A phenylalanine projects from a helix of our target, a UspA domain-containing protein from Actinomycetes, and an 86-residue minibinder sits against it. All structures and binding effects here are predictions from modelled interfaces, not measurements.

Target sequence: MHVIVATDGSKQSLAAAKKLKSFADPTKITDISVIAVIRPLASVAFADELSGGSTYAAGPETSFRRAAEAASEVVAAVFDGWGPTVHKRIRSGSPANELIKAAKQLDAGLVVVASGGRGLSDAVLVGSTAQRVQHYAPCPVLVVRPKPRQRR

Starting binder: QINFKPPPELQPALFALEILLKAFEEGEDLRLGFSRTEKLKKNKRNFMEVLRMYIKSTTDKENREFAEEMLEELEEQEAEEEAENQ

In silico complex, binder last:
Amino acid sequence: MHVIVATDGSKQSLAAAKKLKSFADPTKITDISVIAVIRPLASVAFADELSGGSTYAAGPETSFRRAAEAASEVVAAVFDGWGPTVHKRIRSGSPANELIKAAKQLDAGLVVVASGGRGLSDAVLVGSTAQRVQHYAPCPVLVVRPKPRQRR
Amino acid sequence: QINFKPPPELQPALFALEILLKAFEEGEDLRLGFSRTEKLKKNKRNFMEVLRMYIKSTTDKENREFAEEMLEELEEQEAEEEAENQ
């Protein structure tokens, strides 16, 4: 089957990919699409926790695209040599809507999304994307939550 | 290991169950998201059907109990939803 792994550039999305690799049988997966969604408006930044720094190229849209490319590369590397064919895709639009469209277009059997935990604040925004994907996806949605962390 | 072959429409639900069972065996808490909306009732019902098939076929007592707990929770949710709609 085709599996979609979403990344928003956060370490939680990388952890979600690692959980899929830890527990799924790769012989049942033909393709993995790692999908990063950037917003067309610069007022909503793409996370850069996986790009190795916070330095961007000039211009907000170019910087968000480069961060999305870096994140998709890091997440895709989780699956190197694991068996399935890995694709990296960058989409532009509303994250939940683009993931739902991709699931339909690719005939995906599973969508993997990270959800916010205590370590990412109590933010409902990450949960809101996961909730919308669950409501409208044509297939099961695996929502991976990070373990709570205590701040020091 | 799963030793039955469900119809093609249930394959995504079976794949998801296998992930949850593997995580449970290793002490990890993963979640399959379900909504009470009409569009997700099909995904939930398909998952419940695969749970019933697994419970009937497995010889692993701990995995069967885990699957039975999940199925009971989902059945209770459906019963509560039906009562609320009456």

That phenylalanine is target Phe23. The binder's first helix lies across it, its strand pairs with target Val141 and Val143, and a loop and second helix meet the region around target His135. Each round mutates the current lead, initially this starting binder.

We begin with binder Phe15 to Gln, Glu18 to Arg and Lys22 to Arg. Phe15 nestles among target Met1, Val3, Ala24, Lys28, Ile29 and Leu110, Glu18 forms a salt bridge with target Lys28, and Lys22 rests on target Phe23. Predicted affinity for the target: much worsened. The pose shifts, the bridge disappears, and Gln15 retains only target Met1 and Lys28. A polar amide probably suits this greasy pocket poorly, though the arginines may share the blame.

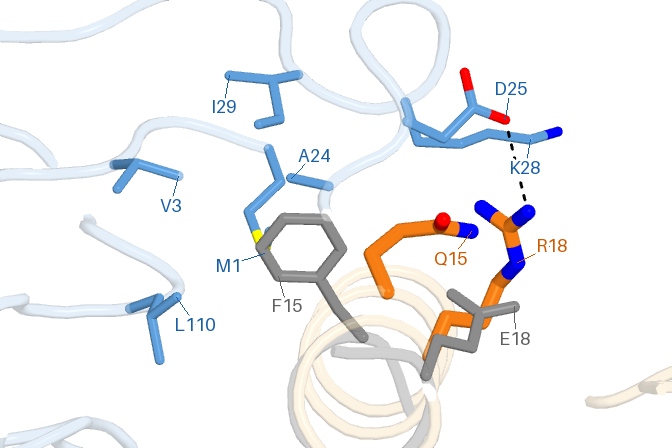
Binder Phe15 to Gln and Glu18 to Arg, old side chains gray and new orange, with target Met1, Asp25 and Lys28 in blue. Only one of the repeated predictions is pictured each time, with dashes for its possible hydrogen bonds; the description keeps to bonds found in a majority of the models.

Next come binder Glu26 to Ala and Leu30 to Met. Both old residues touch target Phe23, and Leu30 also meets target Val144. This variant's modelled binding is stronger than the current lead's, so both mutations carry forward. Met30 additionally reaches target Lys19 and Leu142, and binder Asp29 gains a backbone hydrogen bond to target Arg145. Flexible methionine may fill the space better, but neither mutation is tested alone.

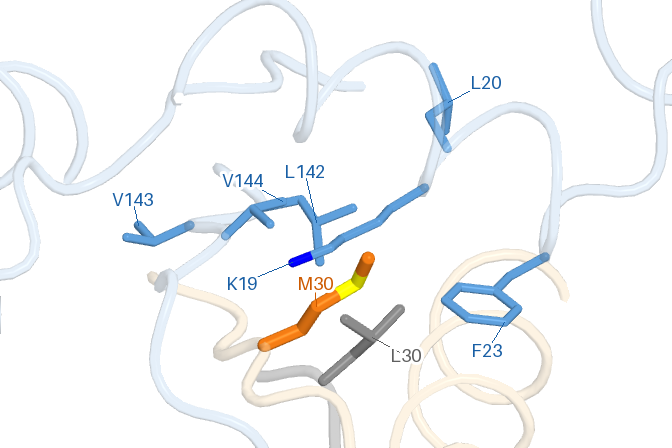
Binder Leu30 to Met, with target Lys19, Phe23, Leu142 and Val144.

Round three combines binder Gln11 to Ser, Ile19 to Thr and Asn43 to Leu. Gln11 grazes target Lys28, Ile19 covers target Phe23 and Ala24, and Asn43 hydrogen-bonds to the backbone of target Pro138. Against the target, this form is predicted to perform far worse than the current lead. No reliable pose emerges, so lost hydrophobic cover at position 19 is only a plausible explanation.

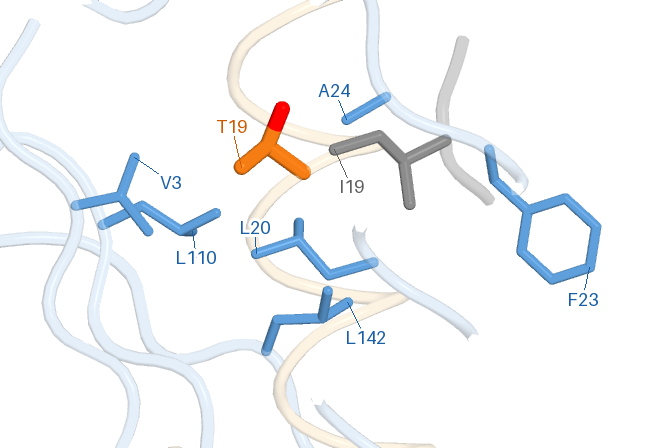
Binder Ile19 to Thr, overlaid on the earlier pose, with target Leu20, Phe23 and Ala24.

Binder Ala23 to Ile enlarges another neighbor of target Phe23. What it produces is much weaker predicted binding. Ile23 still touches the ring, but binder Met30 no longer does, suggesting that the branched side chain crowds a snug cluster.

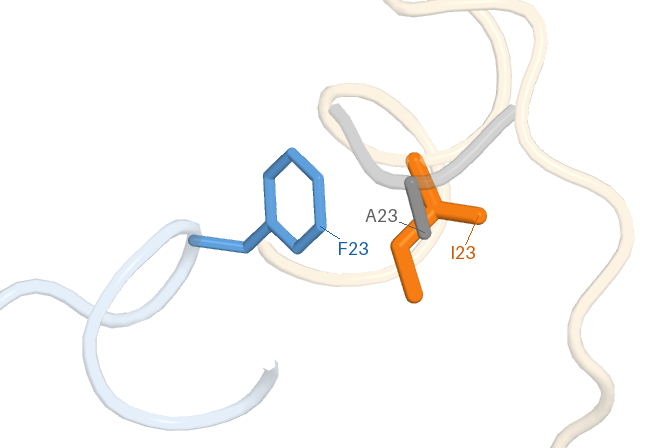
Binder Ala23 to Ile beside target Phe23.

Now take binder Phe24 to Ile and Ser35 to Arg. Phe24 has no steady target contact, while Ser35 hydrogen-bonds to the backbone of target Gln134 and His135. Expected affinity: sharply reduced. Arg35 leans on target His135 without those bonds, and binder Phe34, Leu40 and Asn43 lose contacts with target Pro138 or Pro140. Arginine may displace the loop, or removing Phe24 may disturb the binder's own fold.

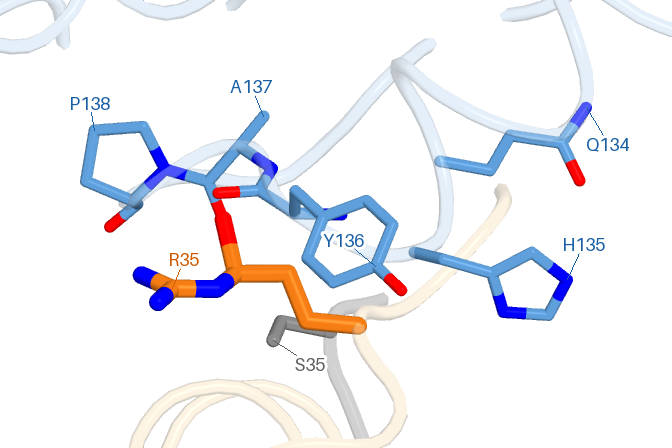
Binder Ser35 to Arg, with target Gln134, His135 and Pro138.

Binder Ala26 to Lys replaces a methyl group touching target Phe23. Here computed binding is on par with that of the current lead, which stays. Lys26 keeps the contact, so this position seems to have room for a long side chain.

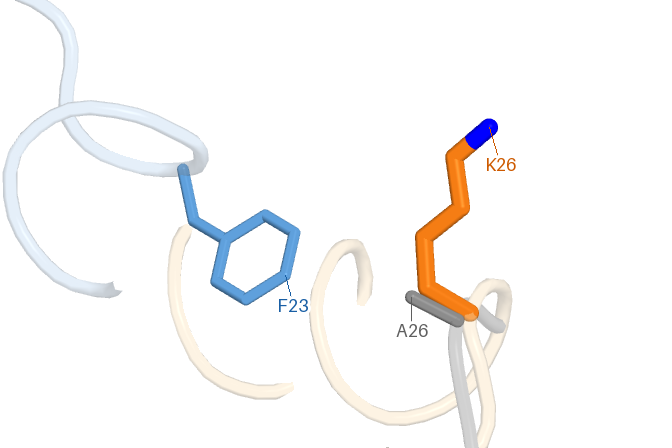
Binder Ala26 to Lys beside target Phe23.

Round seven makes binder Gln11 to Glu, Arg31 to Val and Asn43 to Ala. Gln11 brushes target Lys28, Arg31 pairs with target Val143 while lying near target Arg145, and Asn43 meets target Pro138 and Pro140. This form is predicted to outperform the current lead, and all three mutations are kept. Val31 preserves the backbone pairing and rests against target Arg145, while Glu11 and Ala43 make no steady contact. Relief of repulsion between the arginines is a likely contributor, though it is not isolated.

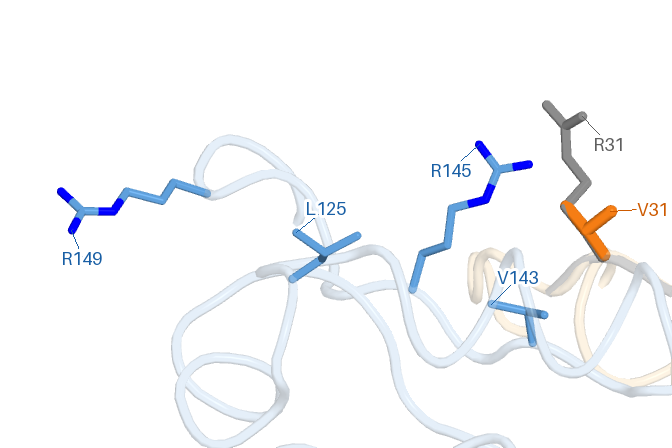
Binder Arg31 to Val, with target Val143 and Arg145.

Consider binder Glu28 to Met, Asp29 to Trp and Val31 to Tyr. Glu28 forms salt bridges with target Lys19 and Lys147, and Asp29 with target Arg145, which Val31 also touches. What these mutations produce is far weaker predicted binding. The binder cannot be placed with confidence. Stripping two acids from beside a basic patch probably hurts, as may the added bulk.

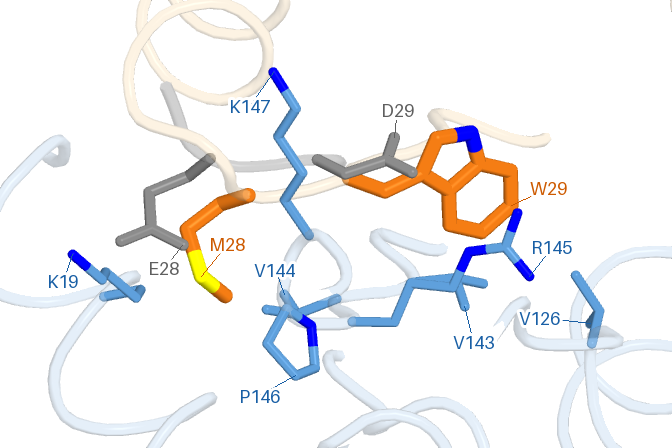
Binder Glu28 to Met and Asp29 to Trp, with target Lys19, Arg145 and Lys147.

Binder Phe15 to Met, Lys22 to Tyr and Ala26 to Glu follow. Phe15 occupies the pocket by target Met1 and Ile29, and the other two border target Phe23. Modelled affinity: greatly worsened. Without a dependable pose, contacts cannot explain this, although losing the pocket's aromatic ring is a reasonable suspect.

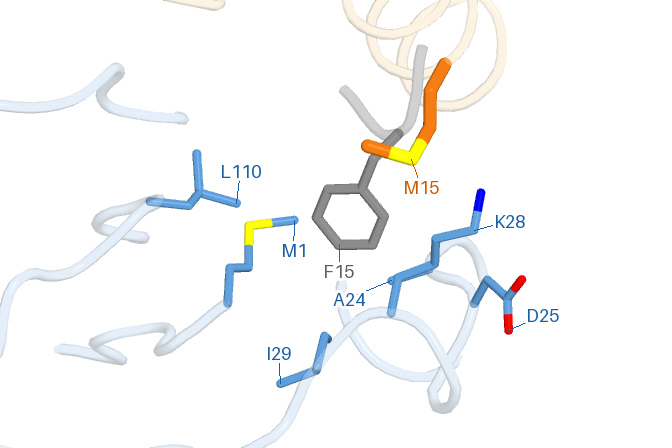
Binder Phe15 to Met, with target Met1, Ala24, Lys28 and Ile29.

Round ten pairs binder Phe15 to His with Ile19 to Arg, changing the pocket residue and the cover over target Phe23 and Ala24. This variant's predicted binding is far weaker than the current lead's. Its placement is uncertain, but a polar ring and a charge are presumably costly against such nonpolar surfaces.

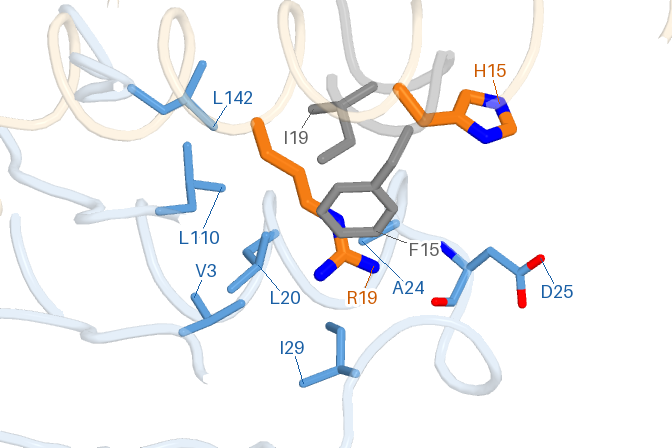
Binder Phe15 to His and Ile19 to Arg, overlaid on the earlier pose, with target Leu20, Ala24 and Ile29.

Next are binder Lys22 to Glu, Val31 to Met and Leu32 to Phe. Lys22 touches target Phe23, Val31 meets target Val143 and Arg145, and Leu32 lies against target Pro140 and Leu142. Against the target, this form is expected to do much worse than the current lead. No convincing arrangement appears. Phenylalanine may be too large for the leucine's place, but the three effects cannot be separated.

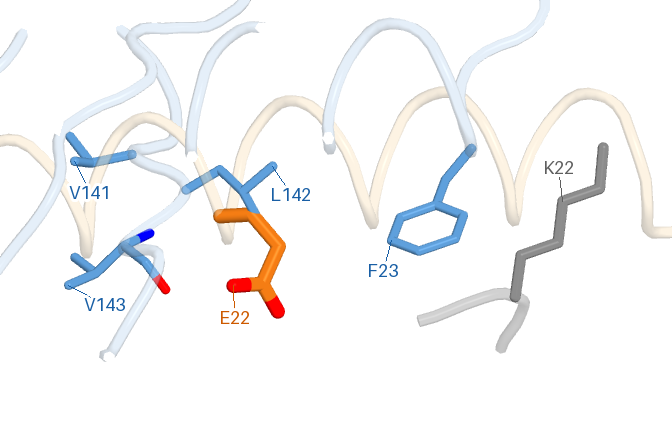
Binder Lys22 to Glu, overlaid on the earlier pose, with target Phe23 and Leu142.

Round twelve brings binder Lys22 to Met, Gly33 to Trp and Leu40 to Ser. Lys22 flanks target Phe23, Gly33 pairs with target Val141, and Leu40 covers target Pro138, Cys139 and Pro140. What results is essentially unaltered predicted binding, and the current lead stays. Trp33 keeps the backbone bond and reaches target Gln134, Met22 holds the ring contact, and Ser40 only skims its patch. Gains and losses may cancel.

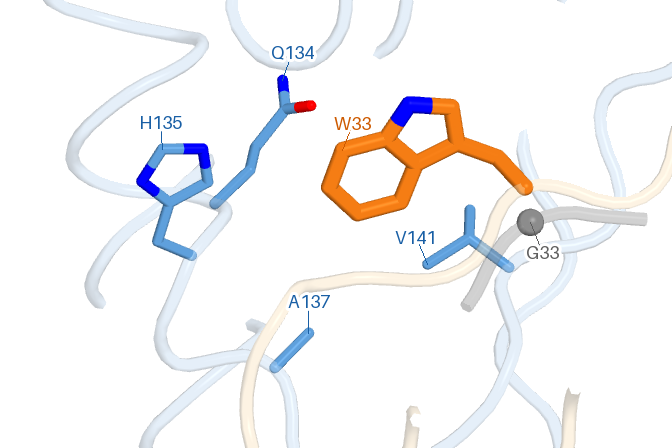
Binder Gly33 to Trp, with target Gln134 and Val141.

Now come binder Val31 to Ala, Phe34 to Leu and Leu40 to Met. Val31 touches target Arg145, and the other two meet the patch around target Pro140. Computed affinity: much lower. Ala31 loses target Arg145, and binder Lys39 loses its hydrogen bond to target Pro138, though Leu34 and Met40 keep their partners. Smaller side chains at 31 and 34 may loosen the fit, but the contacts hardly explain so large a drop.

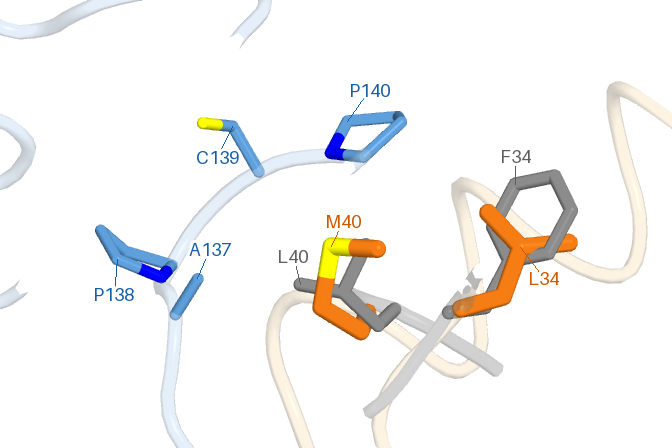
Binder Leu40 to Met and Phe34 to Leu, with target Pro138, Cys139 and Pro140.

Binder Ala16 to Tyr changes a first-helix residue with no steady target contact. This variant's predicted binding is stronger than the current lead's, and it takes over. Tyr16 lies against target Met1, Leu110 and Pro140 and hydrogen-bonds to the backbone of target Gly109. The ring apparently fills vacant hydrophobic space while its hydroxyl finds a polar partner.

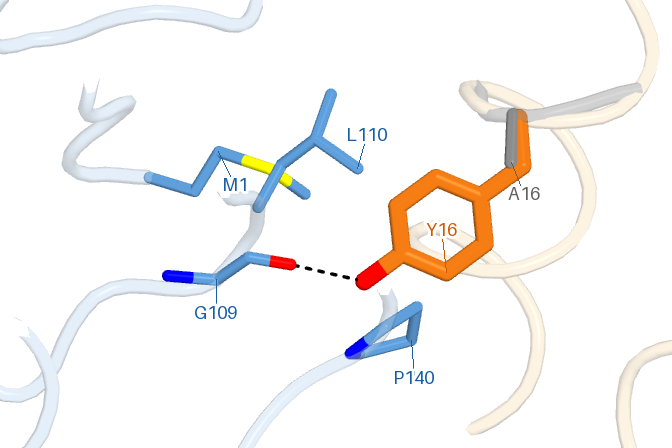
Binder Ala16 to Tyr, with target Met1, Gly109, Leu110 and Pro140.

Round fifteen tries binder Pro12 to Val, Lys22 to Ala and Leu40 to Met. Pro12 grazes target Met1, Lys22 meets target Phe23, and Leu40 covers target Pro138 through Pro140. This form is predicted to perform on a par with the current lead and is not adopted. Val12 engages target Met1 more fully, Ala22 and Met40 keep their partners, and binder Lys39 again loses its hydrogen bond. That loss and Met40 therefore seem unlikely to explain round thirteen by themselves.

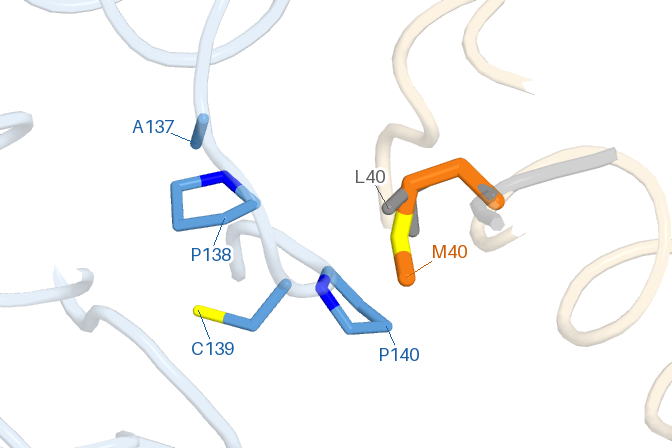
Binder Leu40 to Met, with target Pro138, Cys139 and Pro140.

Binder Ser35 to Met replaces a residue that now touches target Tyr136 and hydrogen-bonds to the backbone of target Ala137. What it produces is weaker modelled binding. Met35 contacts target Gln134, Ala137 and Val141 but lacks the hydrogen bond, which the extra nonpolar contact apparently cannot repay.

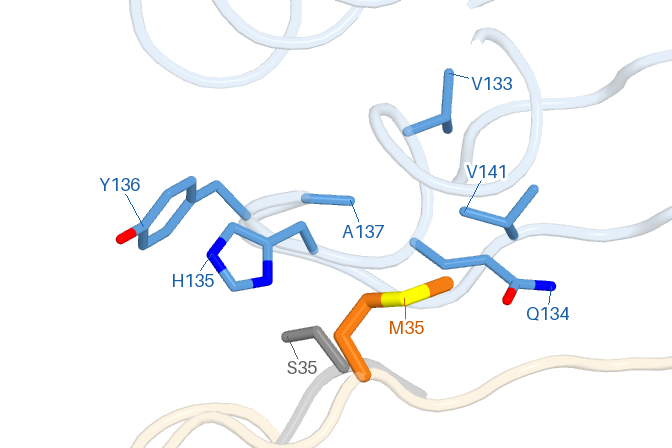
Binder Ser35 to Met, with target Gln134, Tyr136, Ala137 and Val141.

Take binder Phe15 to Leu, Asp29 to Trp and Met30 to Tyr. Phe15 fills its pocket, Asp29 bonds with target Arg145, and Met30 sits among target Lys19, Phe23, Leu142 and Val144. Predicted affinity: greatly reduced. Leu15 and Tyr30 keep the same neighbors, but Trp29 loses both the salt bridge and the backbone bond. That loss is a likely cause, though the other two may also fit less well.

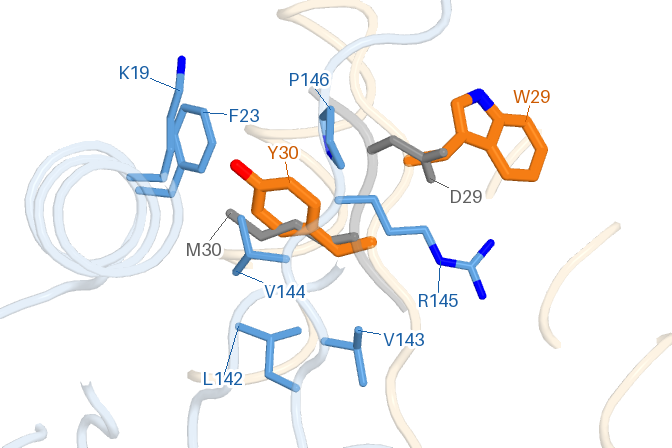
Binder Met30 to Tyr and Asp29 to Trp, with target Lys19, Phe23, Val144 and Arg145.

The best design overall comes from round fourteen and carries Gln11 to Glu, Ala16 to Tyr, Glu26 to Ala, Leu30 to Met, Arg31 to Val and Asn43 to Ala. It is predicted to bind far better than the start, with a confidently modelled interface.

Final binder: QINFKPPPELEPALFYLEILLKAFEAGEDMVLGFSRTEKLKKAKRNFMEVLRMYIKSTTDKENREFAEEMLEELEEQEAEEEAENQ

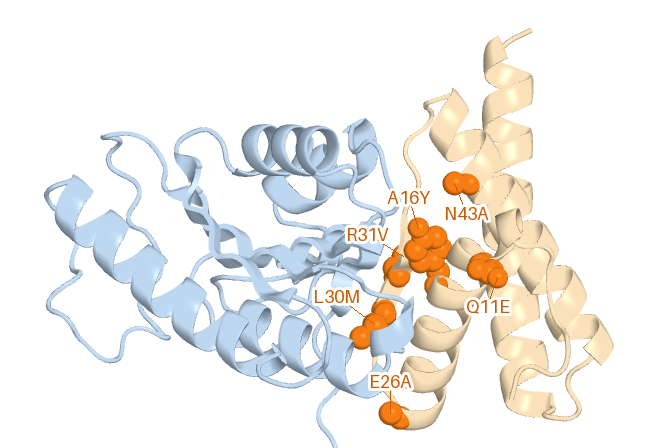
The final complex, target pale blue and binder pale orange, with side chains that differ from the start as orange spheres.

What does this target want? On the binder's first helix, the predictions favor Phe15 and Tyr16 around target Met1, with hydrophobic Ile19 and small Ala23 against target Phe23. Every variant replacing Phe15 or Ile19 fares far worse, though always alongside other mutations. Binder positions 22 and 26 appear more forgiving.

Along the binder's strand, the predictions favor backbone pairing through positions 29, 31 and 33, nonpolar Met30, Val31 and Leu32, and acids at 28 and 29 facing target Lys19, Lys147 and Arg145. Beyond it, they favor keeping binder Phe34 and a small hydrogen-bonding residue at 35. They argue against polar replacements at binder positions 15 and 19, bulk at 23 or 35, loss of the two acids, and positive charge beside target Arg145.